# A minibinder against a nuclear transport factor 2 family protein

The binder covers an aromatic-lined pocket and its rim on a nuclear transport factor 2 family protein from a Chloroflexota bacterium. The rim includes a strand, a helix bearing acidic side chains and the target's proline-rich tail.

Target sequence: MSADDRLAIIEAIQRYSHAVDSRDAEAYTALFSIRGVFQVTSVAHPEPFMYAEGHDGILEWVRGTMDSWGDVQTRHNQSGTVFDELSADTARTRTMLLESRKWPDRPLPGLWTQGVYTDDWVREPDGWRITRRALHLDIPPRPGR

Starting binder: KNKFFEAFVKHQSKEQQEKLKKFFKKELKEYKKENPDDDNEEYNGVEDMTLEELVDIFGHSFL

Here is the predicted structure of the unmutated complex.
Amino acid sequence: MSADDRLAIIEAIQRYSHAVDSRDAEAYTALFSIRGVFQVTSVAHPEPFMYAEGHDGILEWVRGTMDSWGDVQTRHNQSGTVFDELSADTARTRTMLLESRKWPDRPLPGLWTQGVYTDDWVREPDGWRITRRALHLDIPPRPGR
Amino acid sequence: KNKFFEAFVKHQSKEQQEKLKKFFKKELKEYKKENPDDDNEEYNGVEDMTLEELVDIFGHSFL
């Protein structure tokens, strides 16, 4: 186990934000293992109210979400990654999220939401992959975009 | 047809979908109370909304 593994996982976390915020659905999906899961809970709903599984499900979900944003520029600011587990071939991380958005008809960006990503990882032959990304929101889901 | 909605519910049982509909209705009602200046007409008639309509309202919220 090496500092290179920690750096690779931290970079993959940052690549997630770049993929989302540049609308690269294929790059987003490729961060997940083939059976990977993305799920969301909130303080208002501790059971998942959103759940996508596998590359096909994740890709269709993220494309629909990205399409809905139109000209809104999202920024998924991830910070403060800690490793709760790291072995030769698995990891678990927590990373804070602060998301802002810039609406094209407004002069300034605004805060959208915040929460924590809890991630499970597996080492594959060509890199680390997310097996589960669980987003826990500190506020209820918001309507709109 | 609506591929976004189909992806959203693909792993949700009928029971889970009913619970989600109730949850999203509750959240929209709370949002309207807390945000009286947001008079978006799409948010009217909450009690009669389908899950597909609620997913169209909330499903853009998170990644």
């Amino acid at each position: 186990m090496s500092a290179d593994d920690r750096l690779a996982i931290i970079e993959a976390i940052q690549r997630y934000s770049h993929a989302v915020d540049s609308r690269d659905a294929e790059a987003y999906t490729a961060l997940f293992s083939i059976r990977g899961v993305f799920q969301v809970t909130s303080v208002a709903h501790p059971e998942p109210f959103m759940y996508a599984e596998g590359h096909d499900g994740i890709l269709e979900w993220v494309r629909g979400t990205m399409d809905s944003w139109g000209d809104v520029q999202t920024r998924h600011n991830q910070s403060g990654t800690v490793f709760d587990e790291l072995s030769a071939d698995t990891a678990r991380t927590r990373t804070m999220l602060l998301e802002s958005r810039k609406w094209p008809d407004r002069p300034l960006p605004g805060l959208w939401t915040q929460g924590v990503y809890t991630d499970d990882w597996v080492r594959e032959p060509d890199g680390w992959r997310i097996t589960r990304r669980a987003l826990h929101l500190d506020i209820p889901p918001r309507p709109g975009r | 047809k609506n591929k976004f909605f189909e992806a959203f519910v693909k792993h949700q049982s009928k029971e889970q979908q009913e619970k989600l509909k109730k949850f999203f209705k509750k959240e929209l009602k709370e949002y309207k109370k807390e945000n009286p200046d947001d008079d978006n007409e799409e948010y009217n008639g909450v009690e009669d909304m389908t899950l597909e309509e609620l997913v169209d309202i909330f499903g853009h919220s998170f990644l």

The binder has 63 residues and three helices. Its first helix lies against the target's strand and helix, the other two meet the target's tail, and its last residues enter the pocket. All structures and changes in binding described here are computed, not measured.

Each design modifies the baseline, the best binder so far. Residues belong to the binder unless labelled as the target's.

## 1. A7F and I57L

Carrying A7F and I57L, the binder is predicted to bind worse than the starting baseline. In the first helix, F7 rests on target G57 and E60, which alanine only grazes. In the third, L57 keeps the backbone hydrogen bond to target G144 but leaves target P143. F8 also loses target M50. These losses may outweigh the gain, and neither change is kept.

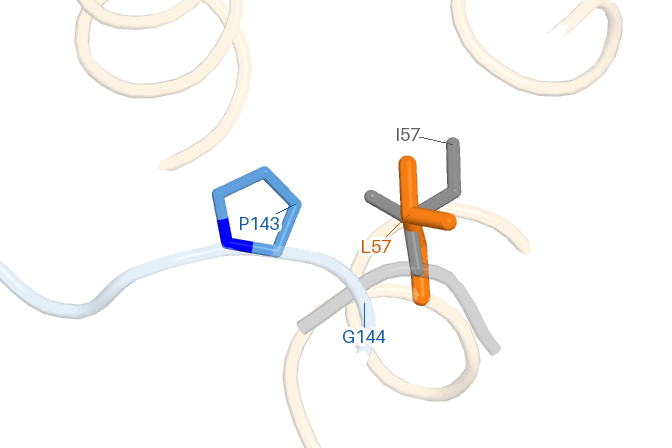
I57L beside target P143 and G144, with the old side chain gray, the new one orange and target residues blue. Only one of the repeated predictions is pictured each time, with dashes for its possible hydrogen bonds; the discussion ignores those that don't recur across predictions.

## 2. F23L and S61T

The F23L, S61T variant is predicted to bind about as well as the baseline. In the second helix, L23 retains target A44, H45 and P141 but loses target F49. Near the C-terminus, T61 keeps serine's hydrogen bonds, adds a backbone bond to target R101 and touches target P143. Gains and losses seem to cancel, and the baseline stands.

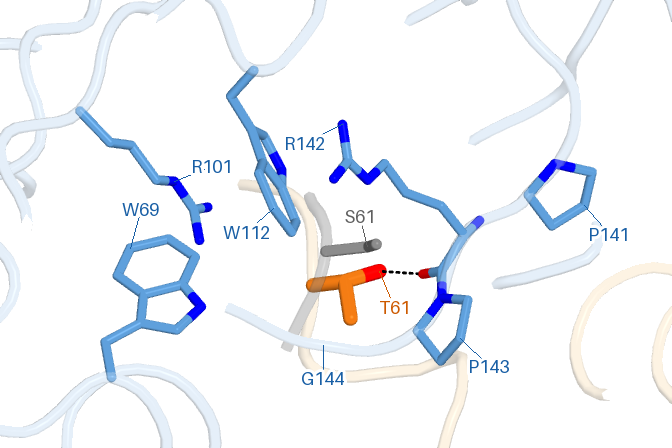
S61T with target R101, W112, R142 and P143.

## 3. E6K and L63A

As for E6K with L63A, the binder ends up with better predicted binding. Position 6 has no steady target contact either way. A63 gives up leucine's packing against target V20, Y28, V62 and T65, yet keeps its backbone hydrogen bonds to target Y16 and Y117 and sits against target W61 and W69. A small terminal residue may settle into the pocket more easily, though its effect is not isolated. Both changes enter the baseline.

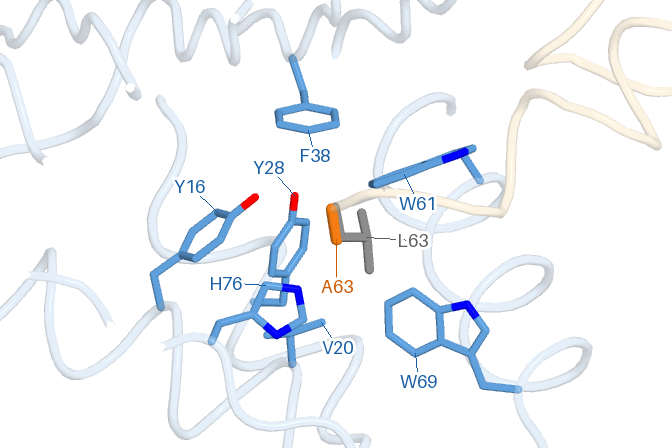
L63A among target Y16, V20, Y28, W61 and W69.

## 4. Q16K, F23V and F62A

If Q16K, F23V and F62A are built in, the target is expected to find the binder a looser partner. K16, in the second helix, gains a salt bridge to target E47, but V23 retains only target H45. F62 nestles among target F49, W112, L137, P141 and their neighbours, whereas alanine reaches only target L137. Lost nonpolar packing is the likely cost, and the changes are dropped.

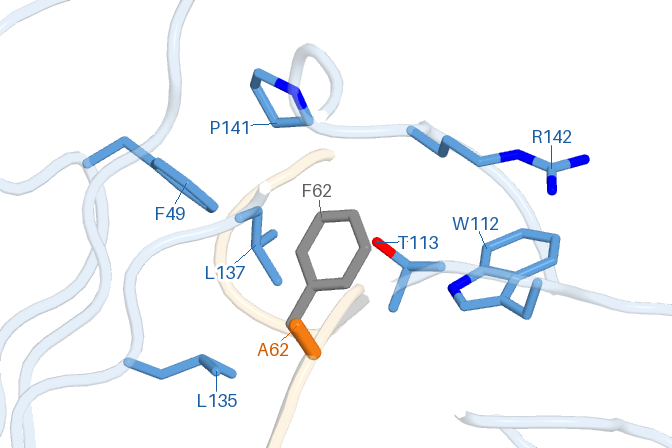
F62A with target F49, W112, L137 and P141.

## 5. F8W and L28V

With F8W and L28V, the binder is predicted to bind far worse than the baseline. W8 meets the same target strand residues as phenylalanine, F49, M50 and Y51, while V28 loses a marginal contact between the second helix and target P143. Elsewhere, S61 loses its hydrogen bond to target G144. These modest differences do not explain so large a drop. Neither change is kept.

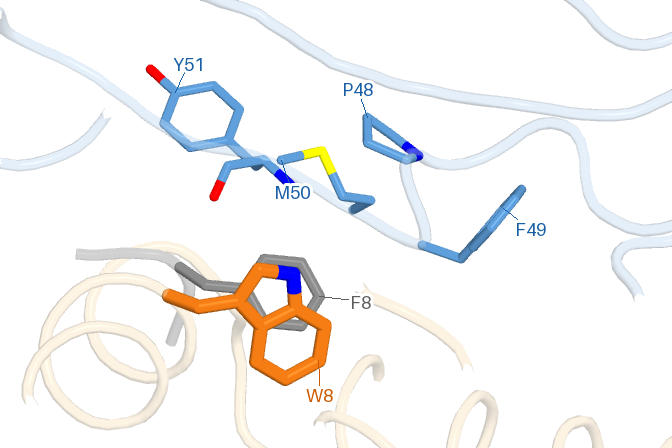
F8W against target P48, F49, M50 and Y51.

## 6. F8A, F23Y and H60Y

The F8A, F23Y, H60Y variant has far worse predicted binding. A8 still touches the target strand, with much less surface, and Y23 hydrogen-bonds to target S42. In the final loop, H60 makes hydrogen bonds to target T65 and W69; tyrosine abandons these for target F49 and M50. Thinner packing and a rearranged loop could both contribute. The baseline stays.

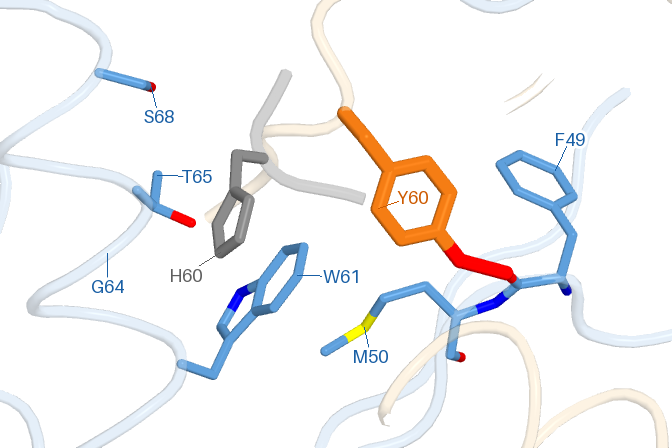
H60Y with target F49, M50, W61 and T65.

## 7. H60Q and A63Y

As for H60Q with A63Y, modelled binding ends up far worse. Q60 touches target S68 but lacks histidine's hydrogen bonds. Y63 reaches target F38 and L135 while losing the backbone bonds to target Y16 and Y117, which suggests that the ring displaces the terminus from its anchor. Both are discarded.

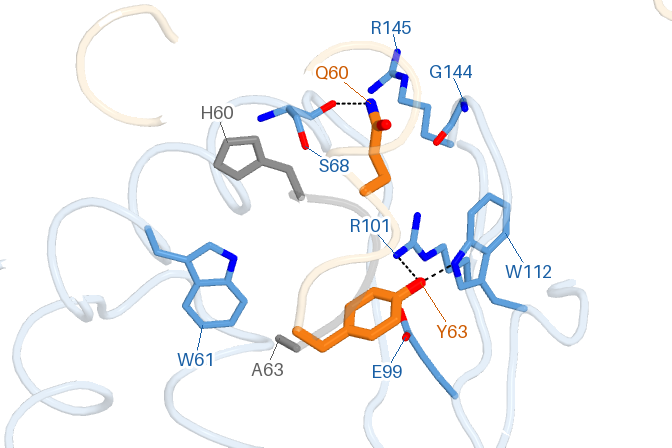
A63Y and H60Q with target W61, S68, R101 and W112.

## 8. F8L, I57L and A63R

If F8L, I57L and A63R are introduced, the target is predicted to hold the binder more loosely. L8 keeps phenylalanine's strand partners, and L57 leans on target P143. R63 preserves the terminal backbone bonds and adds hydrogen bonds to target W61 and T65, but F62 loses target F49 and I139. Burying a charge in this largely nonpolar pocket may cost more than those bonds return. None is kept.

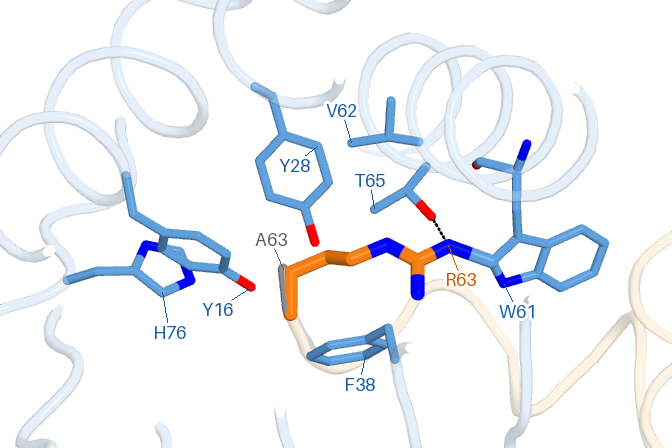
A63R among target Y16, F38, W61, V62 and T65.

## 9. K3P and F8S

Carrying K3P and F8S, the binder falls far below the baseline in predicted binding. Near the N-terminus, proline removes the salt bridge to target D56 and the backbone hydrogen bond to target E60, consistent with its lack of both charge and amide hydrogen. Small, polar S8 only brushes target M50 and Y51. Both plausibly loosen the first helix's hold, and the baseline stands.

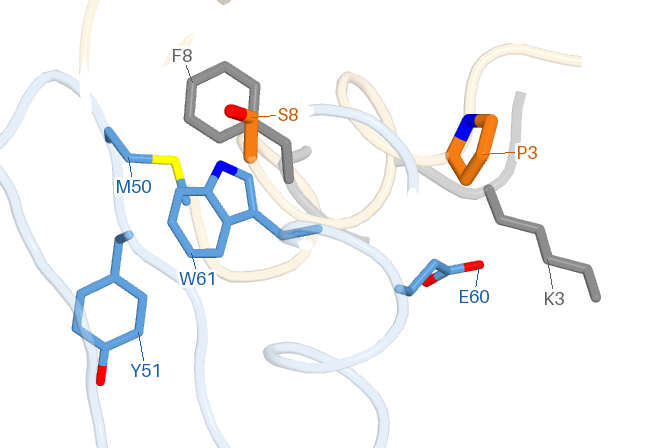
F8S and K3P near target M50, Y51, E60 and W61, with the old binder laid onto the new pose.

## 10. A7F, Q12K and H60G

The A7F, Q12K, H60G variant is predicted to bind the target better. The pose shifts, and F7 lodges among target M50, Y51, A52, G57, E60 and W61, with a backbone hydrogen bond to target Y51, which alanine scarcely reaches. Loop residue K12 now bonds to the backbone of target P48. G60 gives up histidine's packing but makes backbone bonds to target W69 and R101.

A7F also appears in design 1, so its value probably depends on context; glycine's flexibility may permit the new seating. All three changes carry forward.

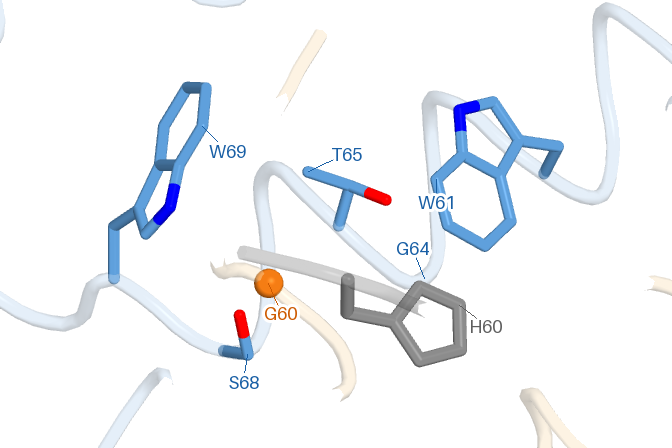
H60G beside target W61, G64, T65, S68 and W69.

## 11. F7K and H11G

With F7K and H11G, the binder ends up far worse in computed binding. K7 merely skims target D56 and G57, vacating the space between strand and helix, and G11 loses histidine's contact with target Y51. Removing both rings probably strips away useful packing, so the earlier residues remain in the baseline.

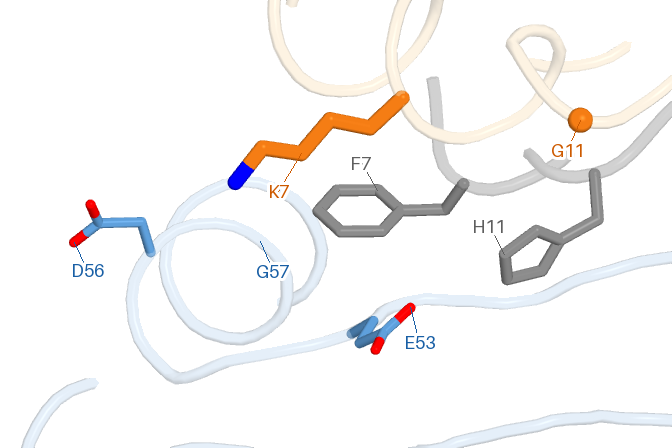
F7K and H11G near target E53, D56 and G57, with the old binder overlaid on the new pose.

## 12. K12W and F23Y

If K12W and F23Y are engineered in, the binder is expected to be a far looser partner. W12 exchanges the hydrogen bond to target P48 for packing against target P48 and F49. Y23 keeps phenylalanine's partners and bonds to target S42, while F7 loses packing with target Y51 and L20 with target H45. The contacts do not clearly account for the size of the loss. Both changes are dropped.

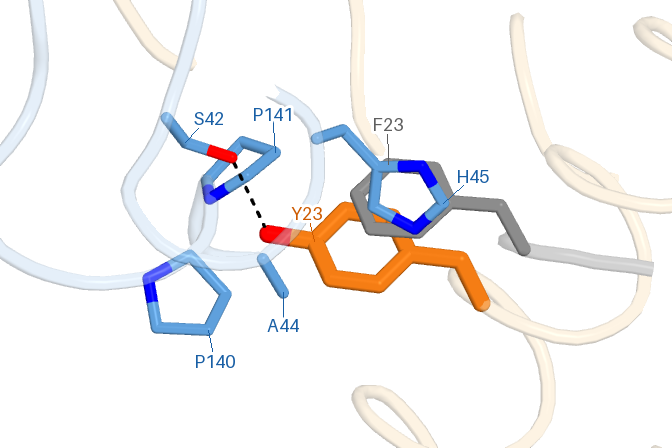
F23Y with target S42, A44, H45 and P141.

## 13. F4Y and Y43W

Carrying F4Y and Y43W, the binder is predicted to bind like the baseline. In the first helix, Y4 adds hydrogen bonds to target G64 and S68. Loop residue W43 stays on target P143 but loses tyrosine's bond to target R145, whose salt bridges with binder E42 and D56 also disappear. The trade appears even, and neither is adopted.

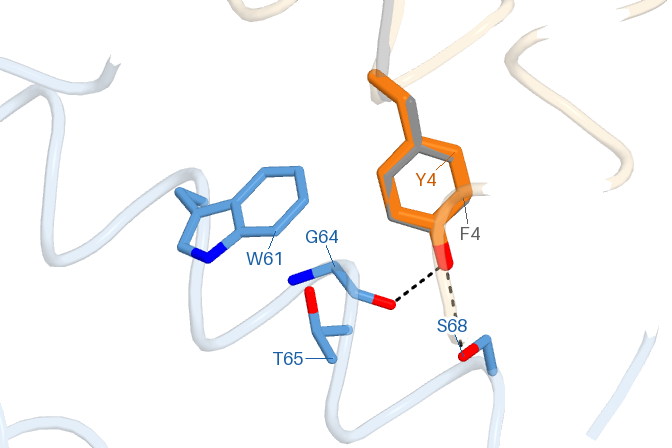
F4Y against target W61, G64, T65 and S68.

## 14. L20I and I57L

The L20I, I57L variant is modelled as binding about equally well. In the second helix, position 20 moves from target H45 to target F49. L57 loses target P143 but keeps its backbone bond to target G144. Swapping these nonpolar isomers seems only to redistribute contacts, and the baseline is unchanged.

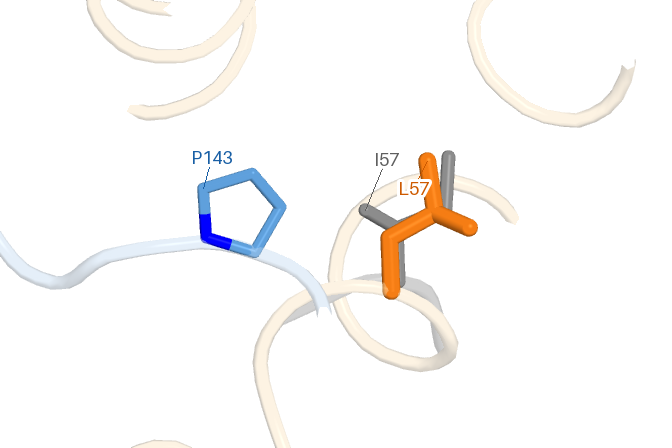
I57L beside target P143.

## 15. N2S and G59A

As for N2S with G59A, the binder ends up binding better in the prediction. Neither residue at position 2 steadily touches the target. At the end of the third helix, G59 only grazes target S68 and G144, whereas alanine rests against target W61. The methyl group may fill a gap and steady the helix, although the changes are not tested apart. Both are kept.

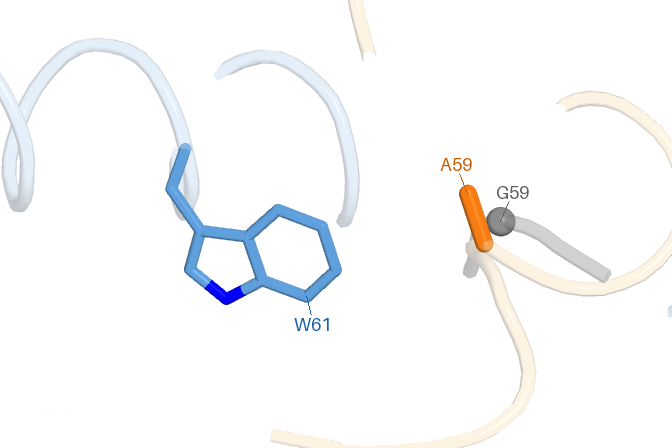
G59A beside target W61.

## 16. F7W and F23Y

If F7W and F23Y are added, the target is predicted to find the binder a much looser partner. W7 lies along target Y51, A52 and E53, losing phenylalanine's contacts with the target helix and its backbone bond. The indole may be too large for that niche. Y23 again bonds to target S42 but leaves target A44. Neither change is retained.

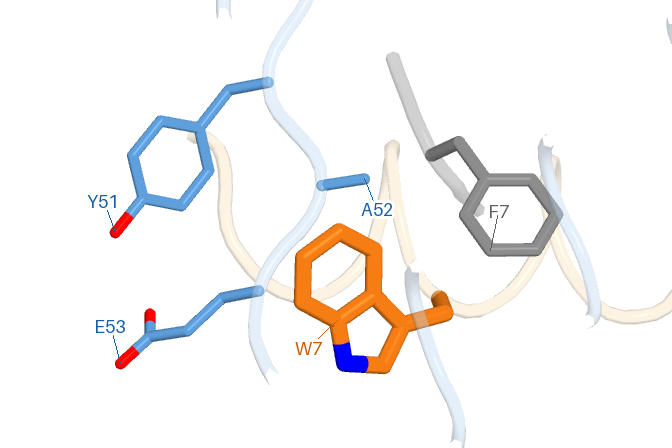
F7W near target Y51, A52 and E53, with the old binder superimposed on the new pose.

## What this target wants from a binder

Design 15 is the best overall, with far better predicted binding than the start and a confidently modelled interface. It carries N2S, E6K, A7F, Q12K, G59A, H60G and L63A.

Final binder: KSKFFKFFVKHKSKEQQEKLKKFFKKELKEYKKENPDDDNEEYNGVEDMTLEELVDIFAGSFA

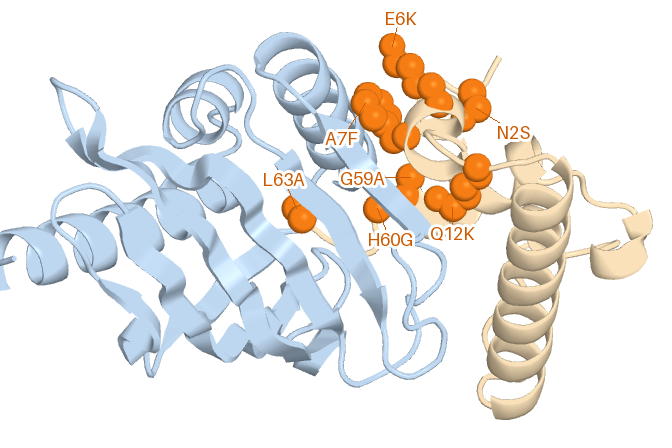
The final complex, with the target pale blue, the binder pale orange and side chains that differ from the start as orange spheres.

Because changes always come in groups, preferences at single positions are inferences. In the pocket, the predictions favor one large nonpolar anchor, F62, among small residues. A59 meets target W61, while G60, S61 and A63 hydrogen-bond through their backbones.

On the rim, they favor phenylalanine at 7 and 8, against target M50 and W61. Position 23 suits phenylalanine or leucine beside target A44, H45 and P141, and I57 and F58 cover the target's tail. Lysines at 3, 6 and 10 pair with target D67, E60 and E53 in the final model.

The predictions disfavor designs that trim F62, put tyrosine or arginine at 63, replace F7 or F8, or carry tyrosine at 23. An added hydrogen bond or salt bridge is no assurance of better predicted binding, especially where nonpolar packing or backbone anchoring is lost.